# Side-chain replacements in a minibinder against holo-[acyl-carrier-protein] synthase

The starting design was a 64-residue minibinder that laid its first helix across a β-sheet of its target, holo-[acyl-carrier-protein] synthase from Pseudomonadota. All structures and binding outcomes described here were computed, not measured.

Target sequence: MIYAIGHDIVENRRIEHMLSRYGNRSLSRILTPLELELLEKRSDKIKFVAKRFAAKEAFAKACGTGLREPVLLSNISILNDELGKPFFKLAKILDEWLLTRGILRCHLSLSDERSLSSAIVIFES

Starting design: SEYARIARAHFKALRRRFGDRLSVEFDDKGRPVALKVDGRRVVVRGFSEEDLEILKEALEELSQ

In silico complex, binder last:
């Protein structure tokens, strides 16, 4: 059974403007330490960040709560498996919170274009 | 447009996950109002009316 679907689109230049105004320190407000390590290996850093921001926003929309405890940027990591497929790694408190709401599986799809990055998140019960 | 290509990519992801179980509900004017899986409405958030129209068009193209 499908619990909910969330979607978000982020303009890539929004990430560019954030870095321009607030510097690289602003990255840690969006990305977890694990994701910051992954970022170092990416050639297109802007799209990397934009896609992850869109994914976390879409996650929050699927929850129906917005970004509020325990649905926080710091509790959500997007990692890649050995085939490069993105997946969510969630803090324990967030995993447990999802279970209390009957959410058993989370699916993620990322997409991008020249100026836009986007995500769709599917919650199953 | 870039927007339309992204919307179609998301539809492909939904189709890959659900296949023929995925459908769209329409109102009296033929506008999409809900996504369905196995005949049941799915709660969707963050989709604009334009996103749903593109999804409708994609589903219609496949149901030739």
């Amino acid at each position: 059974m499908i619990y909910a679907i969330g979607h978000d689109i982020v303009e890539n230049r929004r990430i560019e403007h954030m870095l321009s105004r607030y510097g690289n320190r602003s990255l840690s407000r969006i990305l977890t330490p694990l994701e910051l390590e992954l970022l170092e290996k990416r050639s297109d850093k802007i799209k990397f960040v934009a896609k992850r921001f869109a994914a976390k926003e879409a996650f929050a929309k699927a929850c129906g709560t917005g970004l509020r405890e325990p649905v926080l940027l710091s509790n959500i990591s997007i990692l890649n498996d050995e085939l490069g497929k993105p997946f969510f790694k969630l803090a324990k408190i967030l995993d447990e919170w999802l279970l209390t709401r009957g959410i058993l599986r989370c699916h993620l799809s990322l997409s991008d274009e020249r100026s836009l990055s986007s995500a769709i998140v599917i919650f199953e019960s | 447009s870039e927007y339309a290509r992204i919307a179609r990519a998301h539809f492909k992801a939904l189709r890959r996950r659900f296949g023929d179980r995925l459908s769209v509900e329409f109102d009296d004017k033929g506008r999409p109002v809900a996504l369905k899986v196995d005949g049941r409405r799915v709660v969707v958030r963050g989709f604009s009316e334009e996103d749903l129209e593109i999804l409708k068009e994609a589903l219609e193209e496949l149901s030739q």

Early in the helix, Glu2 and Arg5 met the target loop around Glu113. Further along, His10, Leu14 and Phe18 covered target Ile120, Ile122 and Ile2. A binder loop, from Val42 to Phe47, made backbone hydrogen bonds to target Ile5 and His7.

## 1. Binder positions 2, 5, 18 and 43

With tyrosine in place of Glu2, alanine in place of Arg5, leucine in place of Phe18 and isoleucine in place of Val43, predicted affinity fell sharply. No reliable pose emerged. Losing Glu2's hydrogen bonds to target Ser115 and Arg5's salt bridge to target Glu113 may have contributed.

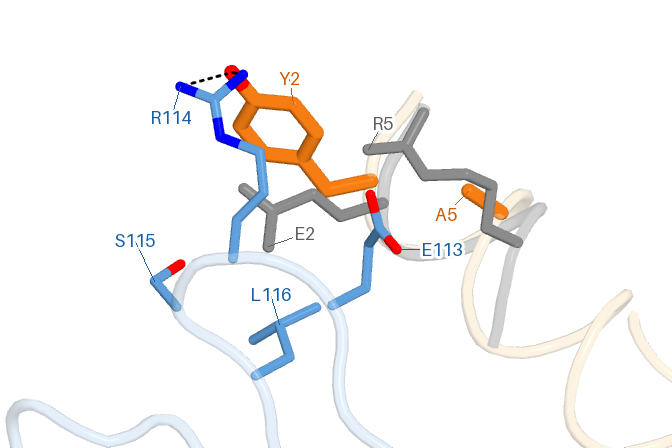
Tyrosine in place of Glu2 and alanine in place of Arg5 (old gray, new orange), near target Glu113 to Leu116 (blue). The close-ups each come from a single predicted structure, whose polar contacts are dashed; a bond that most other predictions lack is treated as absent in the text.

## 2. Binder positions 3, 6 and 46

Carrying alanine in place of Tyr3, threonine in place of Ile6 and tryptophan in place of Gly46, the binder was predicted to underperform the starting design. Its placement was uncertain. Packing on target Ile9 and Leu116 may have suffered, or tryptophan may have crowded target His7.

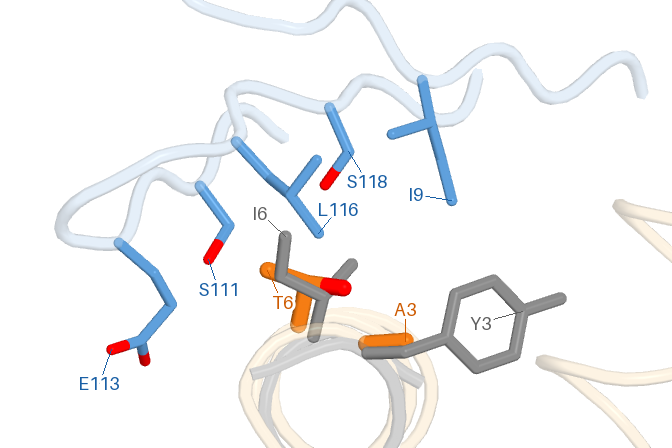
Threonine in place of Ile6 and alanine in place of Tyr3, near target Ile9 and Leu116.

## 3. Binder positions 9 and 17

Swapped into the starting design, serine in place of Ala9 and phenylalanine in place of Arg17 improved predicted binding, giving a new lead. Ser9 gained a hydrogen bond to target Ser111. Phe17 gave up a salt bridge to target Glu124 but lay against target His107 and Ile122, and may have relieved repulsion from target Arg105.

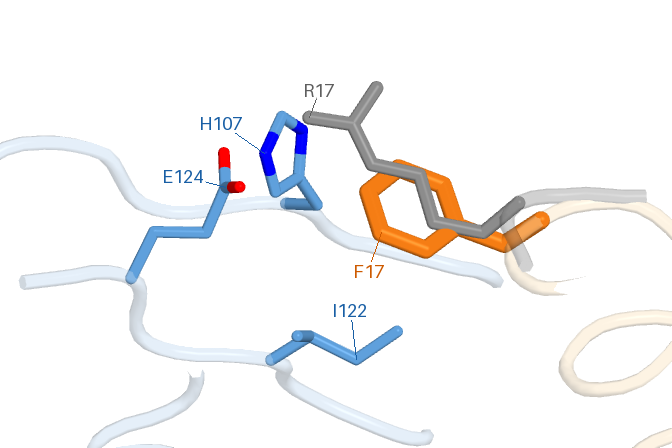
Phenylalanine in place of Arg17, near target His107, Ile122 and Glu124.

## 4. Binder positions 6, 43 and 45

With valine in place of Ile6, proline in place of Val43 and tyrosine in place of Arg45, computed affinity held steady, and none was kept. Backbone pairing survived. Tyr45 traded hydrogen bonds to the backbone of target Lys61 and Ala62 for contact with target Ala4, perhaps an even exchange.

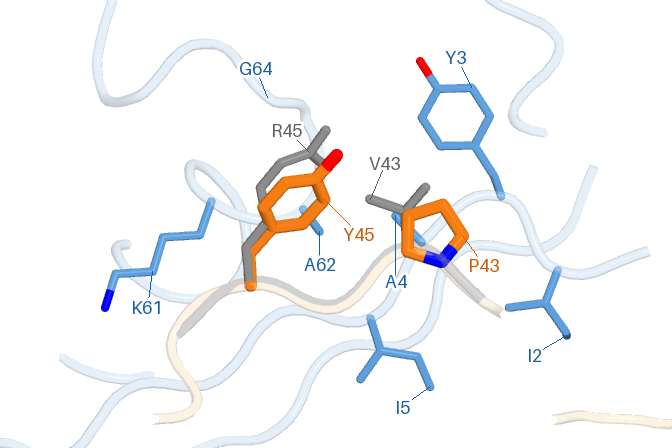
Tyrosine in place of Arg45 and proline in place of Val43, near target Ala4, Ile5 and Lys61.

## 5. Binder positions 5, 14 and 47

Given proline in place of Arg5, tryptophan in place of Leu14 and histidine in place of Phe47, the binder was expected to trail the current lead. Pro5 lost the salt bridge and may have strained the helix. Trp14 kept leucine's partners, but the more polar His47 let go of target Ile5, His7 and Ile120.

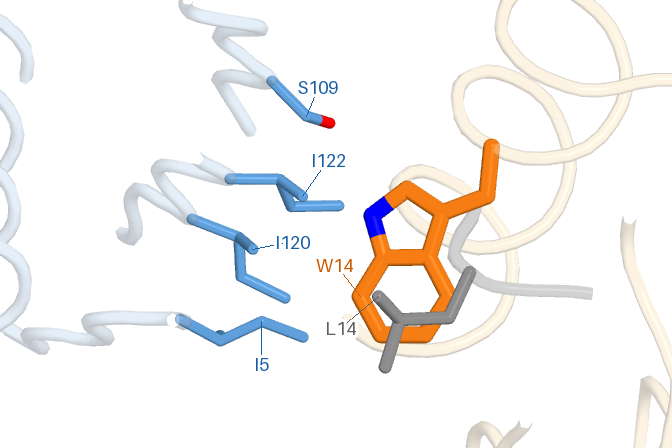
Tryptophan in place of Leu14, near target Ile120 and Ile122.

## 6. Binder position 10

Introduced alone, aspartate in place of His10 strengthened modelled binding and was kept. Histidine had hydrogen-bonded to target Ser118, whereas aspartate also bonded to target His7 and Ser111, the latter no longer bonded to binder Ser9. Binder Ile6 newly reached target Ser111 and Asp112, suggesting that a smaller residue let the helix settle closer.

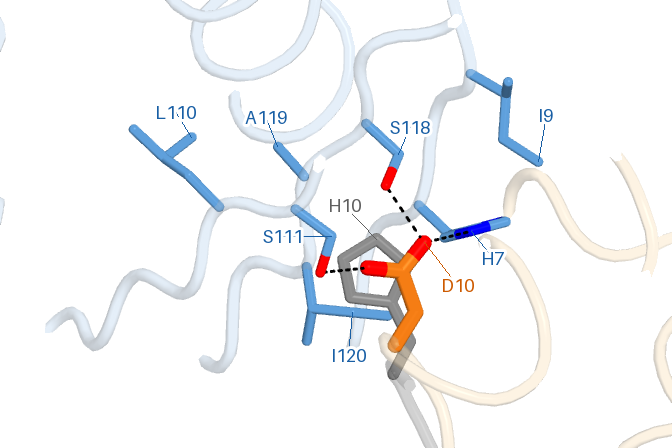
Aspartate in place of His10, near target His7, Ser111 and Ser118.

## 7. Binder positions 2, 6 and 43

With methionine in place of Glu2, valine in place of Ile6 and leucine in place of Val43, predicted affinity fell. Met2 still touched the target loop but lacked glutamate's hydrogen bonds to target Arg114, Ser115 and Leu116, a plausible cost. Val6 also covered less surface, and Leu43 left target Ala4.

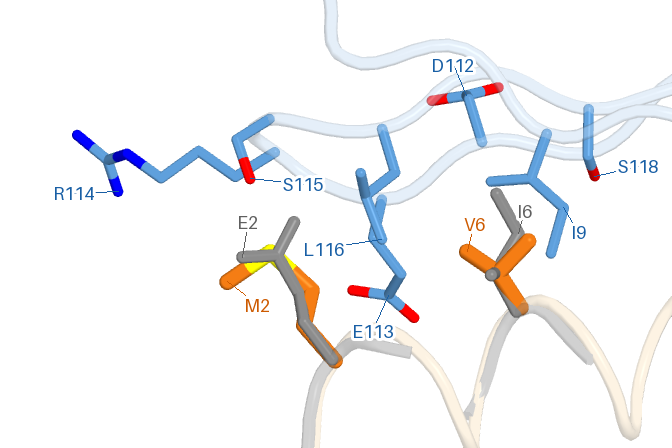
Valine in place of Ile6 and methionine in place of Glu2, near target Ile9 and Asp112 to Leu116.

## 8. Binder positions 18 and 43

Bearing tryptophan in place of Phe18 and leucine in place of Val43, the binder was predicted to fall far behind the current lead. The larger ring shifted from target Ile2 to target Tyr3, and binder Arg45 lost its hydrogen bonds to target Lys61 and Ala62. The added bulk may have displaced the binder loop.

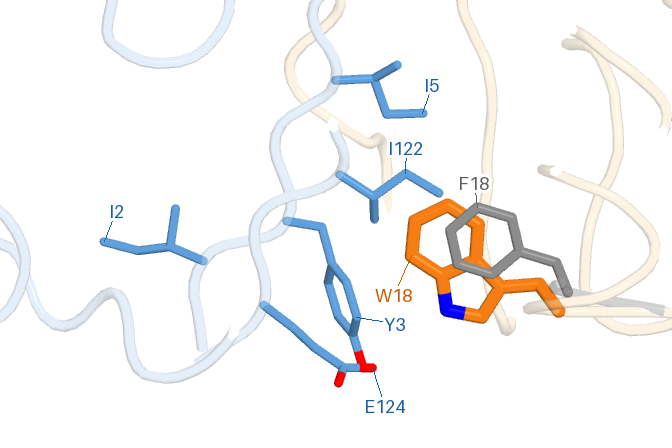
Tryptophan in place of Phe18, near target Ile2, Tyr3, Ile5 and Ile122.

## 9. Binder positions 6, 43 and 45

Placed in the current lead, valine in place of Ile6, lysine in place of Val43 and tyrosine in place of Arg45 boosted predicted binding and were retained. Lys43 preserved the backbone pairing, and Tyr45 rested on target Ala4, Lys61 and Ala62. Only Lys43 and Asp10 distinguished this design from that of trial 4, so either might explain the different result.

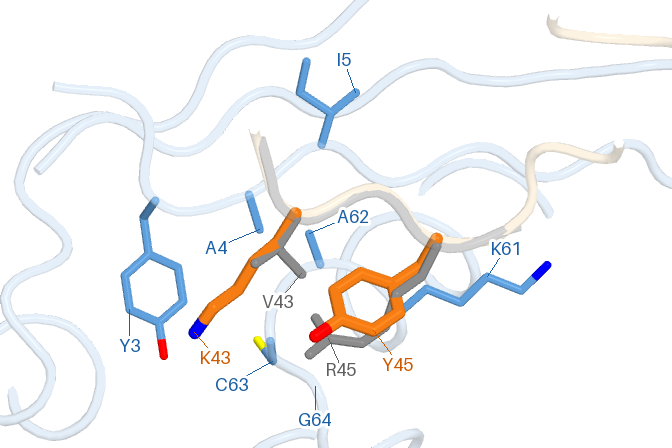
Tyrosine in place of Arg45 and lysine in place of Val43, near target Ala4, Lys61 and Ala62.

## 10. Binder positions 40, 44 and 49

With valine in place of Arg40, alanine in place of Val44 and proline in place of Glu49, computed affinity rose, and all were carried forward. The contacts did not explain this: Val40 and Pro49 had no lasting target partner, and Ala44 merely grazed target Ile5.

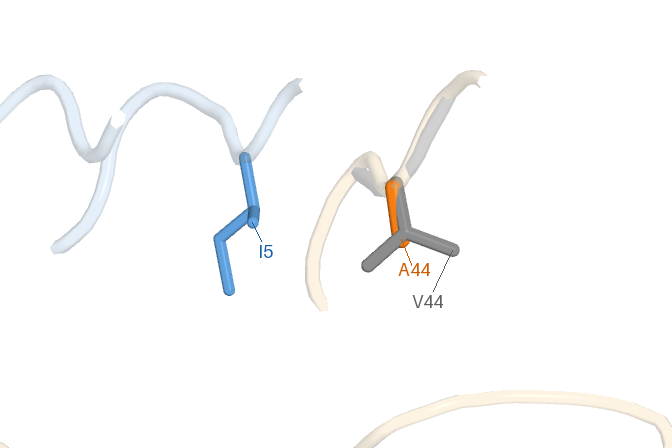
Alanine in place of Val44, near target Ile5.

## 11. Binder positions 6, 14, 18 and 47

Carrying alanine in place of Val6, phenylalanine in place of Leu14, tyrosine in place of Phe18 and methionine in place of Phe47, the binder was expected to bind far more weakly than the current lead. Ala6 and Met47 only brushed the target. That lost packing may have outweighed Phe14's new contact with target Ile2 and Tyr18's hydrogen bond to target Glu124.

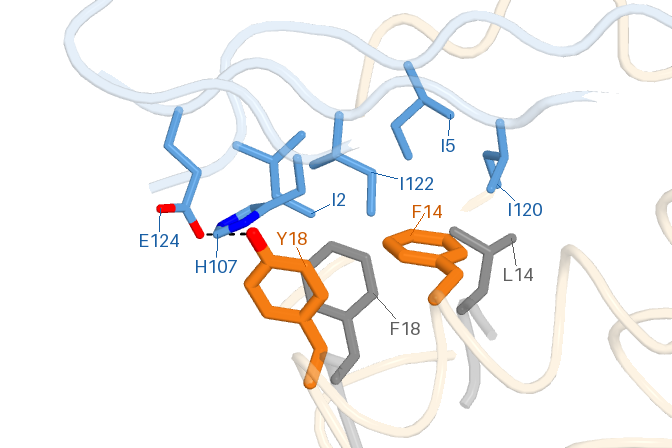
Phenylalanine in place of Leu14 and tyrosine in place of Phe18, near target Ile2, Ile122 and Glu124.

## 12. Binder positions 17 and 45

Swapped into the current lead, valine in place of Phe17 and arginine in place of Tyr45 impaired modelled binding. Val17 still met target His107 and Ile122, and Arg45 regained a hydrogen bond to target Lys61. The contacts offered no clear cause, though either ring may have packed better.

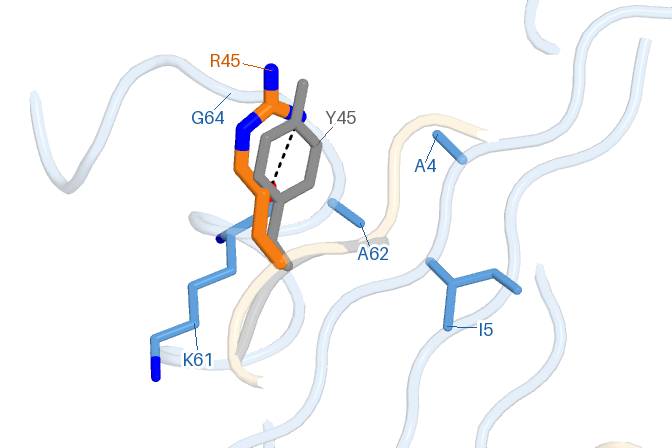
Arginine in place of Tyr45, near target Lys61 and Gly64.

## 13. Binder positions 16, 18, 24 and 27

With alanine in place of Arg16, leucine in place of both Phe18 and Val24, and asparagine in place of Asp27, predicted affinity rose, and this became the current lead. Of these, only Leu18 touched the target, at its Ile2. Binder Ser9 regained its bond to target Ser111 and binder Lys43 reached target Tyr3, suggesting a small resettling.

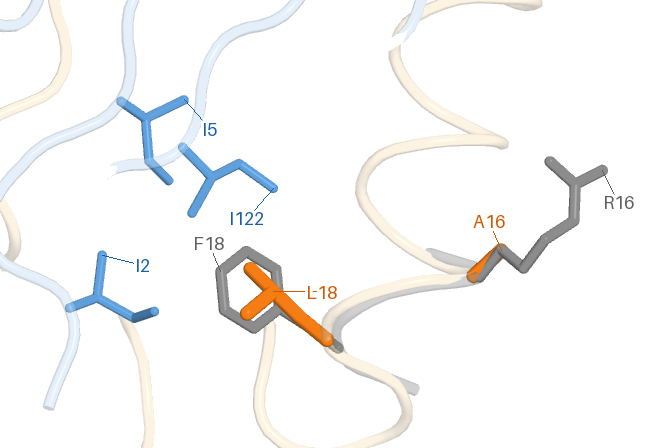
Leucine in place of Phe18 and alanine in place of Arg16, shown with target Ile2, Ile5 and Ile122.

## 14. Binder positions 10, 18 and 43

Given leucine in place of Asp10, phenylalanine in place of Leu18 and valine in place of Lys43, the binder was predicted to underperform the current lead. Leu10 pressed nonpolar bulk against target Ser109, Ser111 and Ser118 without hydrogen bonding. This was probably unfavorable, although the two reversions could also have contributed.

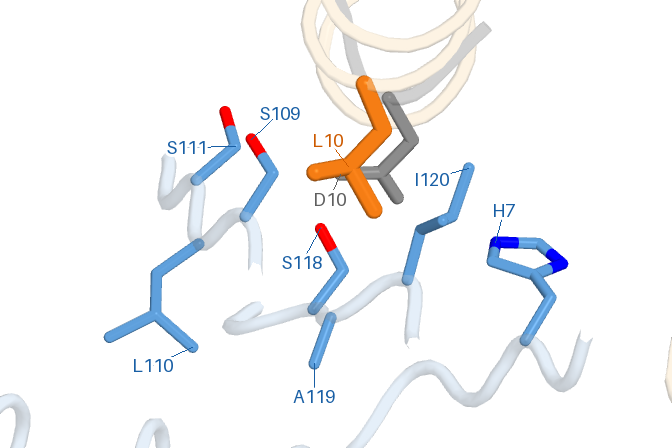
Leucine in place of Asp10, near target Ser109, Ser111 and Ser118.

## 15. Binder position 10

Introduced alone, alanine in place of Asp10 left predicted binding essentially unchanged and was not adopted. Alanine lost all of aspartate's hydrogen bonds to the target and touched only target Ile120. Small size therefore seemed to matter most here, perhaps because aspartate's bonds only repaid the cost of burying its charge.

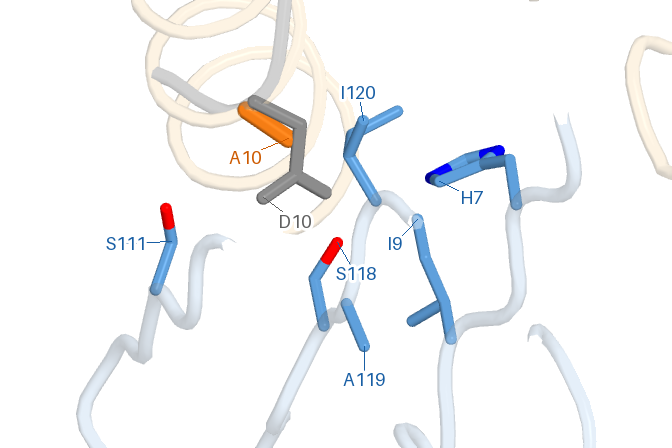
Alanine in place of Asp10, near target His7, Ser118 and Ile120.

## 16. Binder positions 4 and 35

With glutamate in place of Ala4 and isoleucine in place of Leu35, computed affinity stayed about level, and the current lead stood. Before and after, position 4 made no stable target contact and position 35 only skimmed target Ile5.

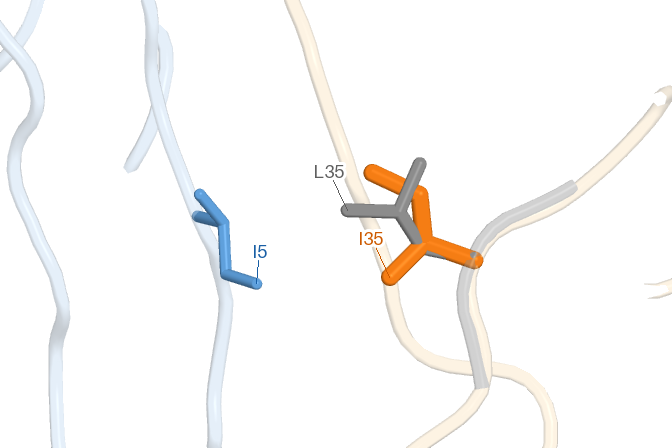
Isoleucine in place of Leu35, near target Ile5.

## 17. Binder positions 9 and 17

Bearing leucine in place of Ser9 and asparagine in place of Phe17, the binder was expected to track the current lead closely, and neither replacement was kept. Leu9 exchanged a hydrogen bond for packing on target Ser111, while Asn17 left target His107 but retained target Ile122. Neither the hydroxyl nor the ring appeared essential.

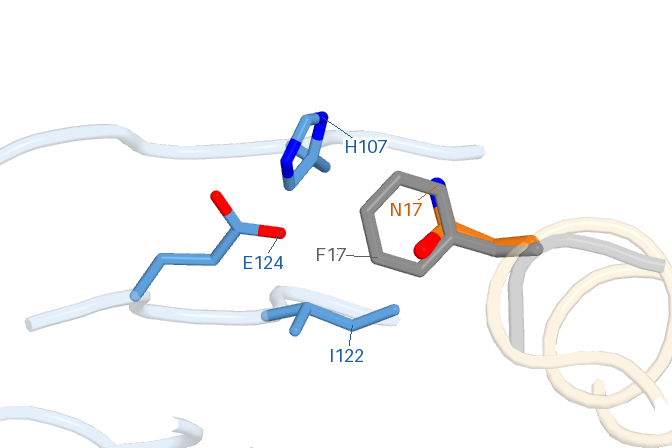
Asparagine in place of Phe17, near target His107, Ile122 and Glu124.

## The final design and the target's preferences

The best design came from trial 13 and was predicted to bind far better than the start, with a confidently modelled interface. It combined the replacements of trials 3, 6, 9, 10 and 13.

Final design: SEYARVARSDFKALRAFLGDRLSLEFNDKGRPVALKVDGVRVKAYGFSPEDLEILKEALEELSQ

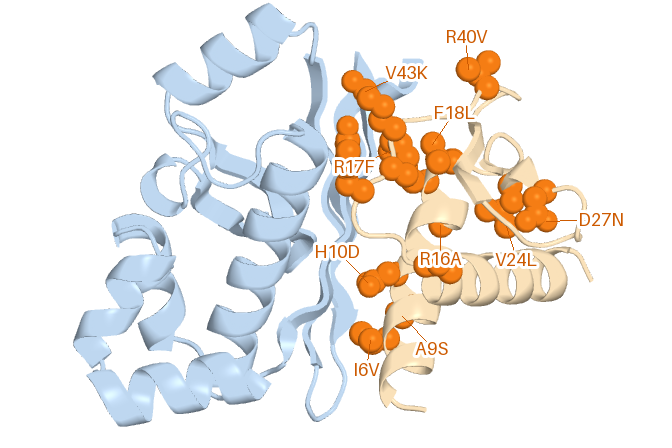
The final complex, with the target pale blue, the binder pale orange and side chains that differ from the start as orange spheres.

The predictions favored a helix anchored at the target loop around Glu113, with a hydrogen-bonding glutamate at binder position 2 and a salt-bridging arginine at 5. Tyrosine at 3 and a branched aliphatic residue at 6 covered target Ile9 and Leu116. Position 10, the only one varied alone, favored a small side chain, either aspartate or alanine. Leucines at 14 and 18 suited the target's isoleucine-rich sheet, and position 17 accepted uncharged phenylalanine or asparagine. In the binder loop, the favored arrangement paired the backbones of Lys43 and Tyr45 with the target strand bearing Ile5 and His7, with Phe47 packed alongside.

The changes to avoid were less certain, because most came in combination. Predicted binding suffered in designs that removed the polar anchors at 2 or 5, put bulk at 10, enlarged 14 or 18, reduced 6 to alanine or threonine, or gave up phenylalanine at 47.